Engineer: The target is an ImmA/IrrE family metallo-endopeptidase from Rhodococcus.

Target sequence: MDRLYDAAAELGVSVVERPLPGRQRGRYIHVKRRIILNARLQYRQKVHTLGHELGHAHHGDEHDETPGSVTAIRQERRADEFAAKLLIDAYDYEVIERMYGPHIPTLAVQLGVTAPMVYAWQSMQRRNSFNRQFGR

Starting nanobody, numbered sequentially along the chain: QLQLQESGPGLVKPSETLSLTCTVSGGSISSEYTYWGWIRQPPGKGLEWIGHIFFGIETTYEPSLENRVTISVDTSKNQFSLKLSSVTAADTAVYYCARETSSGDLYHRGQGTLVTVSS

Structure prediction before any mutation:
């Protein structure tokens, strides 16, 4: 959690926790440079959500894209990948994956993160390995 | 244009299993970083979140429903489904399927289908 608040400070983003309606988890409001985080979230989901919204802040996303568009999907991917880099230590990941194999739900439990964070990590690793091997 | 359409029986007997299917058109159910979810609205009440599935990998359910709910995906039919077991009159509601973000916002929602639990 401290790492995430440090990232918010570096980005000039305020974070506010309050109850949100339904099962809404969080939102980044670019014009205000503010993240609203649902105060009712359990710890792992709260950490994932804050990292995700920081990803939107990092990329300057305004959430005005047509839902389901290529651009909207890319924004969501980049936001989750940004969160995964903040939440998962590369050394810990390597040790845990070597020990337990690549099964995402298992790794999520062992790493103490959500399954989407493990998925995002693995996706980045595959893309980074491809880029290094084939000249980007 | 992505569209979601609920289908299934409108009447279910108490103690039986409510089963609904959401058909996705104008897009792929296999889209990365996508949550496919179910919500409901009982008569005269607000919306209640039931659960979702992330990209066919992991489900998350409302804790009060967790022991009665299953959400699954059939990629060959571009569909996802809801099963709610051991229903009672309290499960009477309009049921909606939806596409969610990681933030929990509902980008797309179906028109809804009324399911009545009655003898």

Analyst: All structures and binding effects here are computed predictions, not measurements.

Engineer: Is the binder mutant with Phe55 to Tyr and Ser103 to Ala expected to keep, gain or lose binding?

Analyst: It is likely to lose binding, so the starting design remains the parent sequence. Phe55 in CDR2 rests against target Tyr119. Ser103 in CDR3 hydrogen bonds to target Glu53 and to the backbone of target Arg25 and Gly26. The mutant cannot be placed reliably on the target. Alanine lacks the hydroxyl that Glu53 can accept a bond from, a plausible cost, although the hydroxyl added at position 55 could also matter.

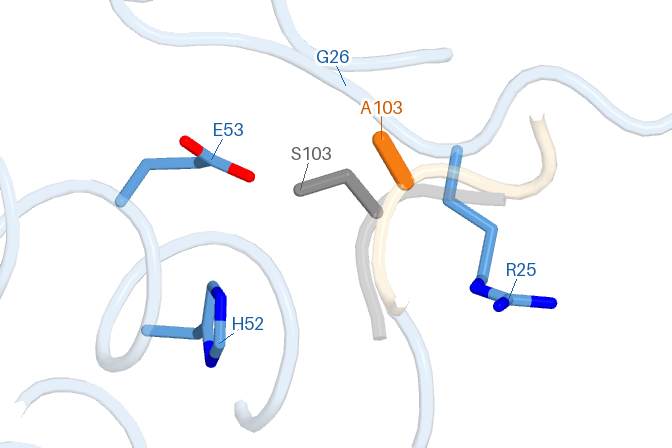
Ser103 to Ala is shown with the old side chain gray, the new one orange, and target Arg25, Gly26, His52 and Glu53 blue. Each close-up shows one of several predicted models, with close polar atoms joined by dashes; the text goes by what most predictions agree on, which may be fewer bonds.

Engineer: Thr101 to Asn in the binder would impair recognition of the target. True?

Analyst: Not true; recognition is predicted to improve, and Asn101 joins the parent sequence. This CDR3 residue lies against target Glu76 before and after, while binder Tyr107 gains a contact with target Gly68. Asparagine is still small and polar but does not branch next to the backbone, which may let the loop settle differently.

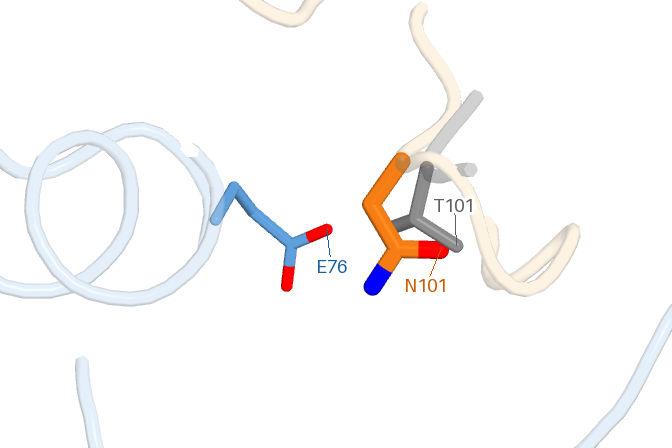
Thr101 to Asn is shown beside target Glu76.

Engineer: Say whether Asn101 to Arg, at the same position, raises binding.

Analyst: It doesn't; it lowers predicted binding sharply, so Asn101 stays. Asparagine sits against target Glu76, whereas arginine yields no dependable model of the complex. A positive charge beside a glutamate sounds attractive, but the much longer side chain may not fit there.

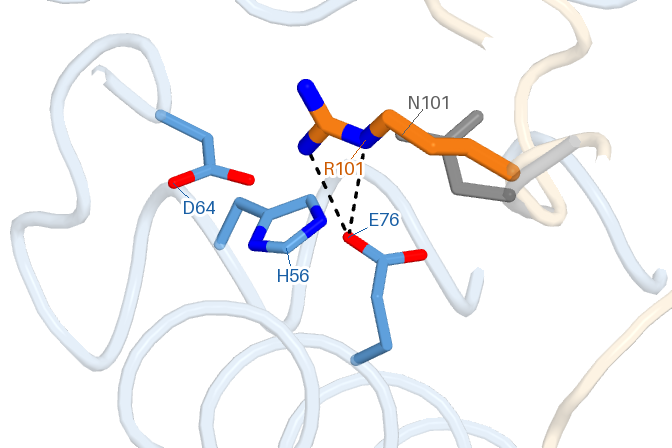
Asn101 to Arg is shown with target His56, Asp64 and Glu76.

Engineer: Predict the direction in which the binder swaps Tyr35 to Pro and Tyr107 to Trp shift affinity.

Analyst: Downward; affinity likely drops a long way, and neither swap is kept. Tyr35 in CDR1 only grazes target Arg25, His48 and Pro116, while Tyr107 in CDR3 leans on target Pro67 and Gly68. The mutant's position on the target is uncertain. Proline removes a backbone hydrogen bond donor and could disturb the nanobody's fold, and tryptophan could crowd the target loop. Either might be responsible.

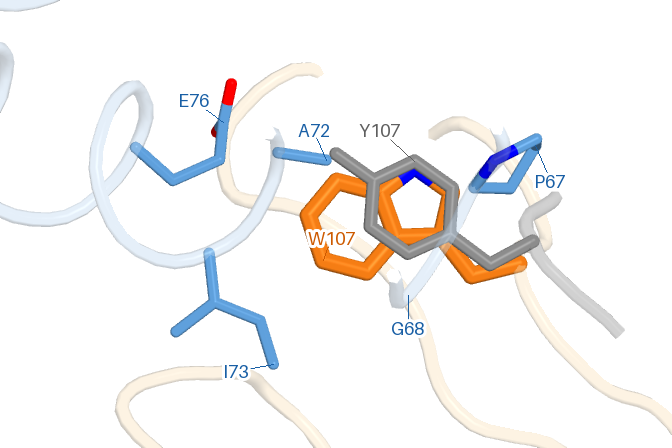
Tyr107 to Trp is shown with target Pro67, Gly68, Ala72, Ile73 and Glu76.

Engineer: What happens to binding when the binder carries Ile29 to Val and Gly56 to Ser?

Analyst: Binding probably improves, and both swaps enter the parent sequence. Neither position 29 in CDR1 nor position 56 in CDR2 touches the target consistently, before or after, so the contacts don't explain the gain. Serine is less flexible than glycine and valine is smaller than isoleucine, so an indirect effect on loop shape is possible.

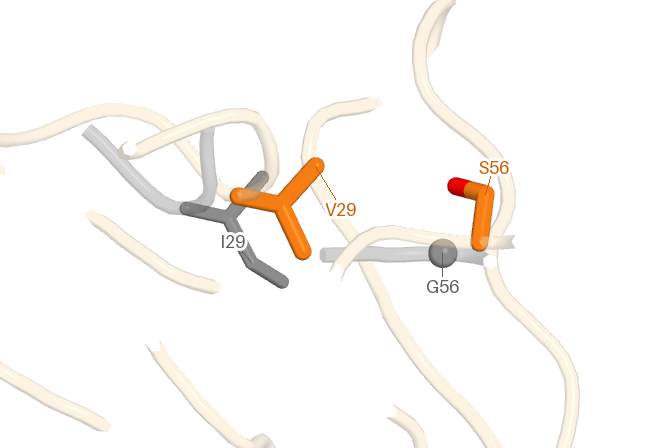
Ile29 to Val and Gly56 to Ser are shown, with no target residue near enough to draw.

Engineer: Does the binder with Phe54 to Gln and Ser103 to Tyr represent an improvement in binding?

Analyst: No, a large predicted regression, and the parent sequence stands. Phe54 in CDR2 covers target Pro116 and Tyr119, while Ser103 bonds to target Glu53 and the Arg25 backbone. No convincing bound arrangement emerges for the mutant. Glutamine puts a polar amide where an aromatic ring meets two other rings, and tyrosine may be too big for the serine's place, so both swaps are suspect.

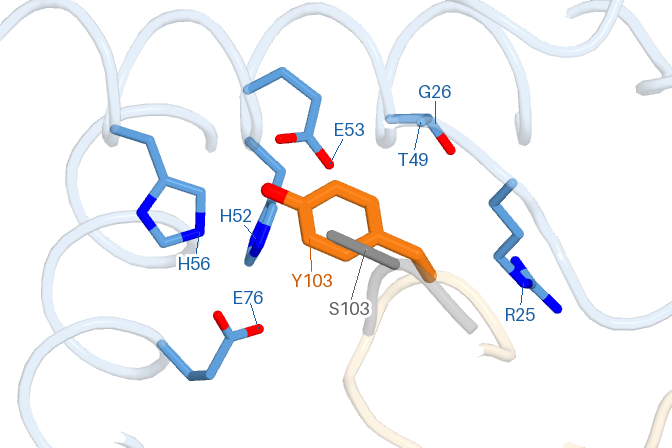
Ser103 to Tyr is laid onto the earlier design's pose, near target Arg25, Gly26, His52 and Glu53.

Engineer: Should I expect a binder with Phe54 to Pro and Asn101 to His to keep, gain or lose binding?

Analyst: It is likely to lose a great deal, and both swaps are dropped. In the parent sequence, Phe54 meets target Pro116 and Tyr119, and Asn101 meets target Glu76. The mutant's model is too uncertain to give new contacts. Proline would remove the aromatic surface and might bend CDR2, while histidine may be too bulky at position 101.

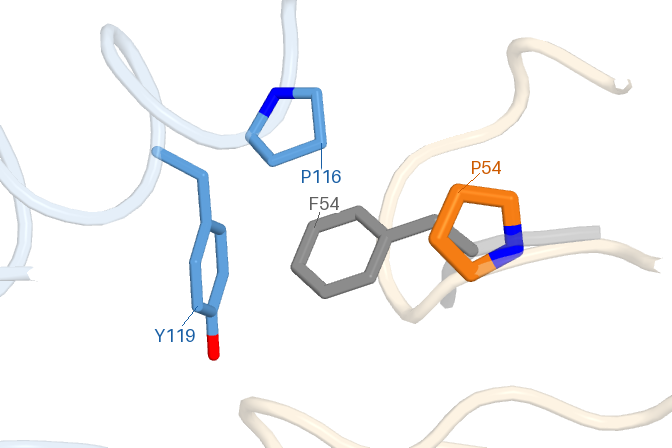
Phe54 to Pro is laid onto the earlier design's pose, beside target Pro116 and Tyr119.

Engineer: Glu58 to Met with Asp105 to Thr would impair the binder's recognition of the target. True?

Analyst: True, predicted recognition is severely impaired, so the parent sequence is unchanged. Glu58 in CDR2 touches target Ala115 and hydrogen bonds to its backbone; methionine touches Ala115 and Pro105 but loses that bond. Asp105 in CDR3 forms a salt bridge with target Arg27, whereas threonine merely brushes target Gln24.

Elsewhere, binder Tyr107 leaves target Gly68. Binder Glu32 and Ile57 pick up target Tyr119, and binder Asn101 gains a backbone bond to target Arg25, yet these do not compensate. The lost charge pair is a likely cause, though it is not tested alone.

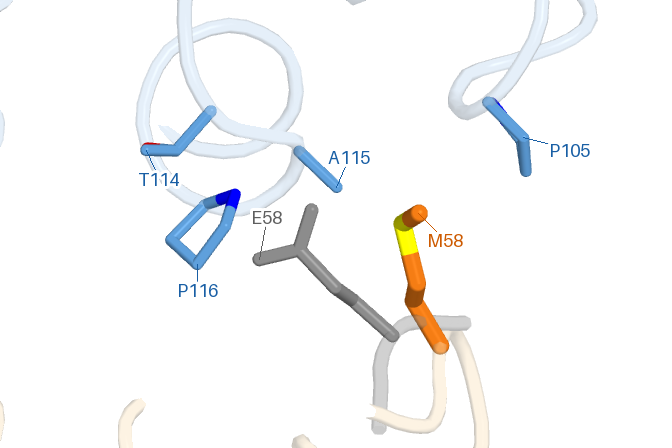
Glu58 to Met is shown with target Pro105, Thr114, Ala115 and Pro116.

Engineer: Say whether the binder swaps Ser30 to Gly and Asn101 to Thr raise binding.

Analyst: They don't; they lower modelled binding and are discarded. Position 30 in CDR1 has no lasting target contact either way. Thr101 trades asparagine's contact with target Glu76 for a backbone bond to target Arg25. Binder Glu32 and Ile57 gain contacts with target Tyr119, but binder Glu58 loses its bond to target Ala115, and binder Ser102 and Tyr107 come away from target His52 and Gly68, respectively. Threonine may seat CDR3 less well, or glycine may loosen CDR1.

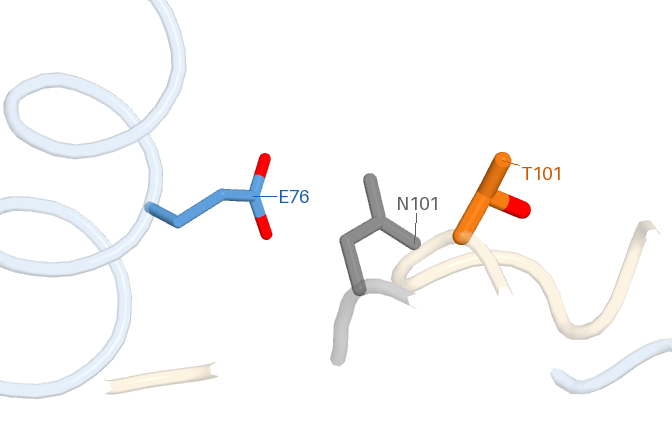
Asn101 to Thr is shown beside target Glu76.

Engineer: In which direction do Ser56 to Gly and Asn101 to Thr shift the binder's affinity?

Analyst: Downward; affinity likely drops, so Ser56 and Asn101 remain. Neither residue at position 56 holds a target contact. Thr101 again gives up target Glu76 and gains a backbone bond to target Arg25. Binder Ser102 also bonds to Arg25, and binder Glu32 engages target Tyr119, so added hydrogen bonds need not mean a better design. The result fits the earlier preference for asparagine over threonine, although Gly56 may contribute.

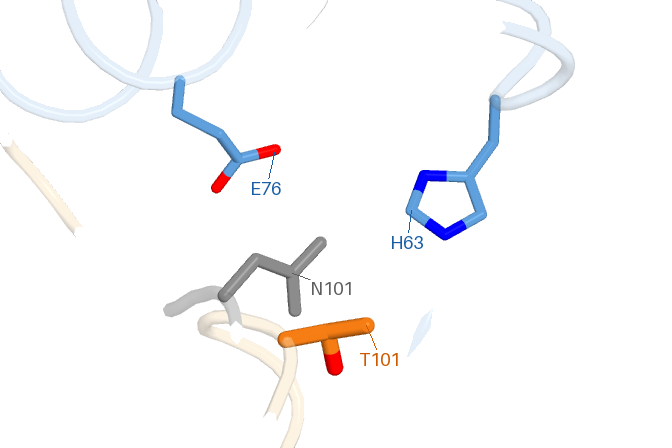
Asn101 to Thr is shown with target His63 and Glu76.

Engineer: What happens to binding when the binder carries Glu32 to Val?

Analyst: Binding probably deteriorates, and Glu32 is retained. This CDR1 glutamate only skims target Ile73, Arg77 and Tyr119. Valine settles against Tyr119, and binder Ser102 gains a backbone bond to target Arg25, so the contacts don't account for the loss. Perhaps a negative charge is useful near Arg77, or a polar residue better suits the edge of the interface.

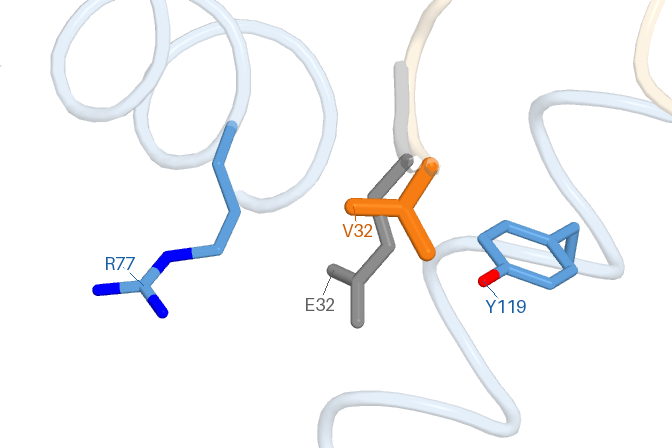
Glu32 to Val is shown with target Arg77 and Tyr119.

Engineer: Is the binder mutant with Tyr33 to Trp and Leu106 to Val an improvement in binding?

Analyst: No, a predicted regression, and neither swap carries forward. Tyr33 in CDR1 lies against target Arg77, Asp80, Tyr119 and Ala120, and the larger tryptophan reaches only those same partners. Leu106 in CDR3 has glancing contact with target Arg23 and Pro67, which the shorter valine loses. Binder Glu32 and Ser102 gain bonds to target Tyr119 and Arg25, respectively, while binder Glu58 loses its bond to target Ala115. These shifts don't single out either swap.

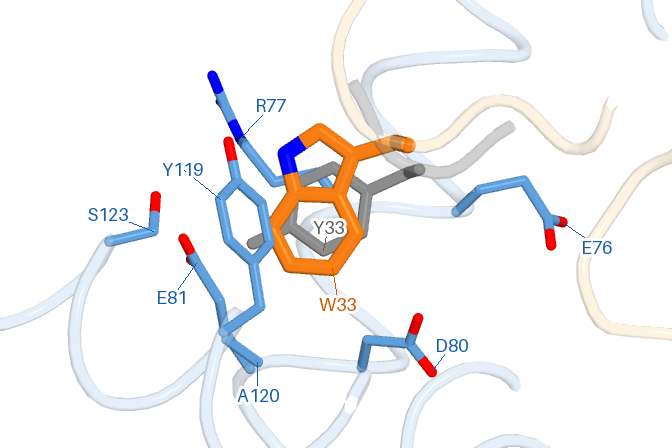
Tyr33 to Trp is shown with target residues including Arg77, Asp80, Glu81, Tyr119 and Ala120.

Engineer: Is a binder with Phe55 to Val and Ile57 to Leu expected to keep, gain or lose binding?

Analyst: It is likely to gain binding, and it becomes the parent sequence. Val55 keeps phenylalanine's contact with target Tyr119, suggesting that a ring is unnecessary there. Ile57 touches target Ile104, while Leu57 also reaches Pro105 and Tyr119. Binder Glu32 now rests on Tyr119 too, and binder Asn101 and Ser102 gain backbone bonds to target Arg25. Together, the swaps may fit CDR2 more snugly onto this hydrophobic patch.

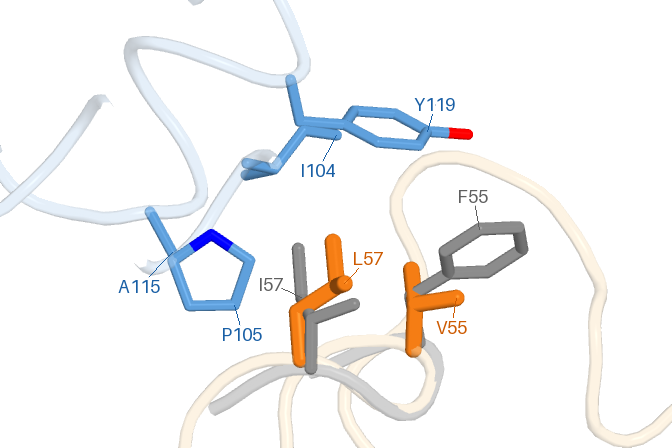
Ile57 to Leu and Phe55 to Val are shown with target Ile104, Pro105, Ala115 and Tyr119.

Engineer: Leu57 to Ile with Ser102 to Ala would impair the binder's recognition of the target. True?

Analyst: Not true; recognition is expected to improve, and both swaps are kept. The restored Ile57 holds leucine's contacts with target Ile104, Pro105 and Tyr119, so that wider reach does not require leucine. Ala102 in CDR3 loses serine's hydrogen bond to target His48, but keeps the backbone bond to target Arg25 and the contact with target His52.

Binder Glu32 comes off target Tyr119, and binder Glu58 and Gly104 lose bonds to target Ala115 and Arg23, respectively. The contacts therefore don't explain the gain. One possibility is that alanine is easier to bury than a hydroxyl.

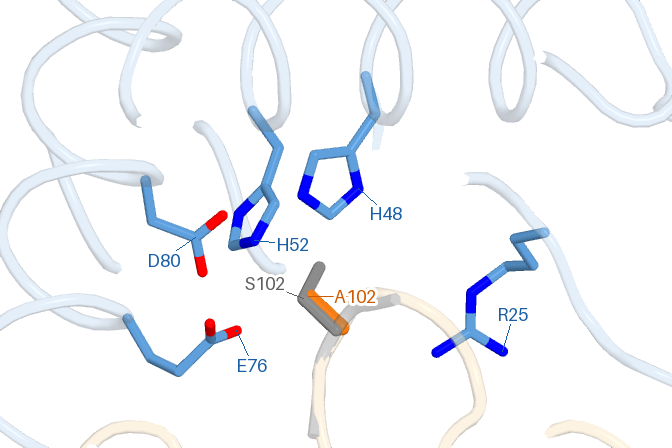
Ser102 to Ala is shown with target Arg25, His48, His52, Glu76 and Asp80.

Engineer: Say whether Tyr35 to Val and Ser103 to Gln in the binder raise binding.

Analyst: They don't; predicted binding falls steeply, and the parent sequence stays. Tyr35 has only light contact with target Arg25, His48 and Pro116, while Ser103 bonds to target Glu53 and the Arg25 backbone. The mutant has no trustworthy placement. Glutamine can hydrogen bond but may be too long to reproduce serine's geometry, and losing the Tyr35 ring could remove support for the loops.

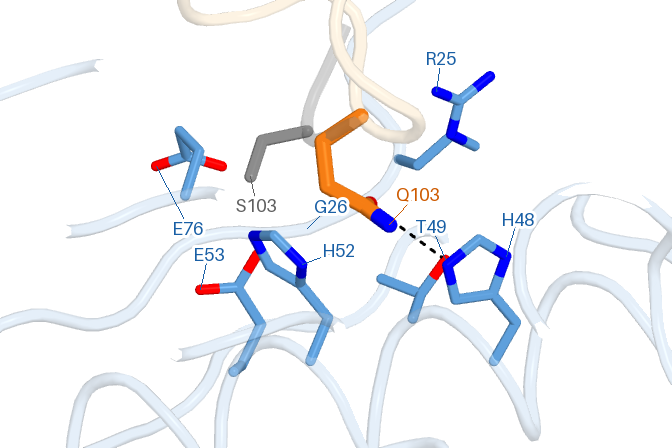
Ser103 to Gln is shown with target residues including Arg25, Gly26, His48, His52 and Glu53.

Engineer: Which design is best overall?

Analyst: The one carrying Ile29 to Val, Phe55 to Val, Gly56 to Ser, Thr101 to Asn and Ser102 to Ala. Its predicted binding is far better than the starting design's, with moderate confidence in the modelled interface.

Its sequence is: QLQLQESGPGLVKPSETLSLTCTVSGGSVSSEYTYWGWIRQPPGKGLEWIGHIFVSIETTYEPSLENRVTISVDTSKNQFSLKLSSVTAADTAVYYCARENASGDLYHRGQGTLVTVSS

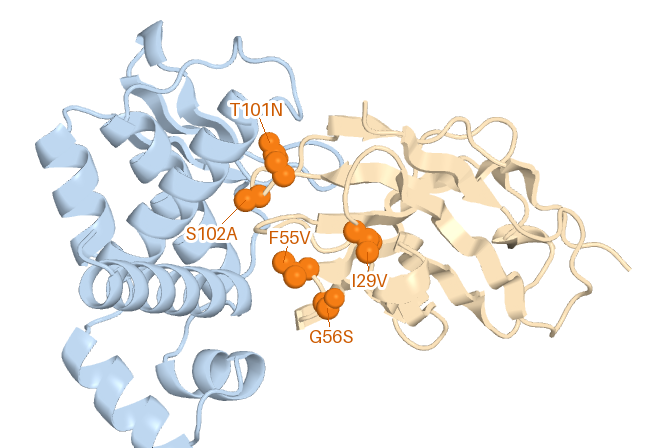
The whole final complex is shown with the target pale blue, the binder pale orange and the side chains that differ from the start as orange spheres.

Engineer: What does this target want from a binder?

Analyst: The predictions favor compact CDR3 residues: Asn101 against target Glu76, Ala102 against target His52, and Ser103 bonded to target Glu53, with all three backbones bonding to target Arg25. They also favor keeping acidic Asp105 opposite target Arg27.

In CDR2, they favor aromatic Phe54 and aliphatic Val55 and Ile57 over the target patch of Ile104, Pro105, Pro116 and Tyr119, with binder Glu58 beside target Ala115. Other binder rings complete the modelled interface. Tyr33 spans target Arg77, Asp80, Tyr119 and Ala120 and bonds to Glu81, Tyr107 meets target Pro67, and framework Trp49 meets target Arg23.

The clearest binder swaps to avoid are arginine at 101 and valine at 32. Every mutant that replaces Tyr35, Phe54, Ser103 or Asp105 is also predicted to bind worse, but each carries a second swap, so those warnings are less certain.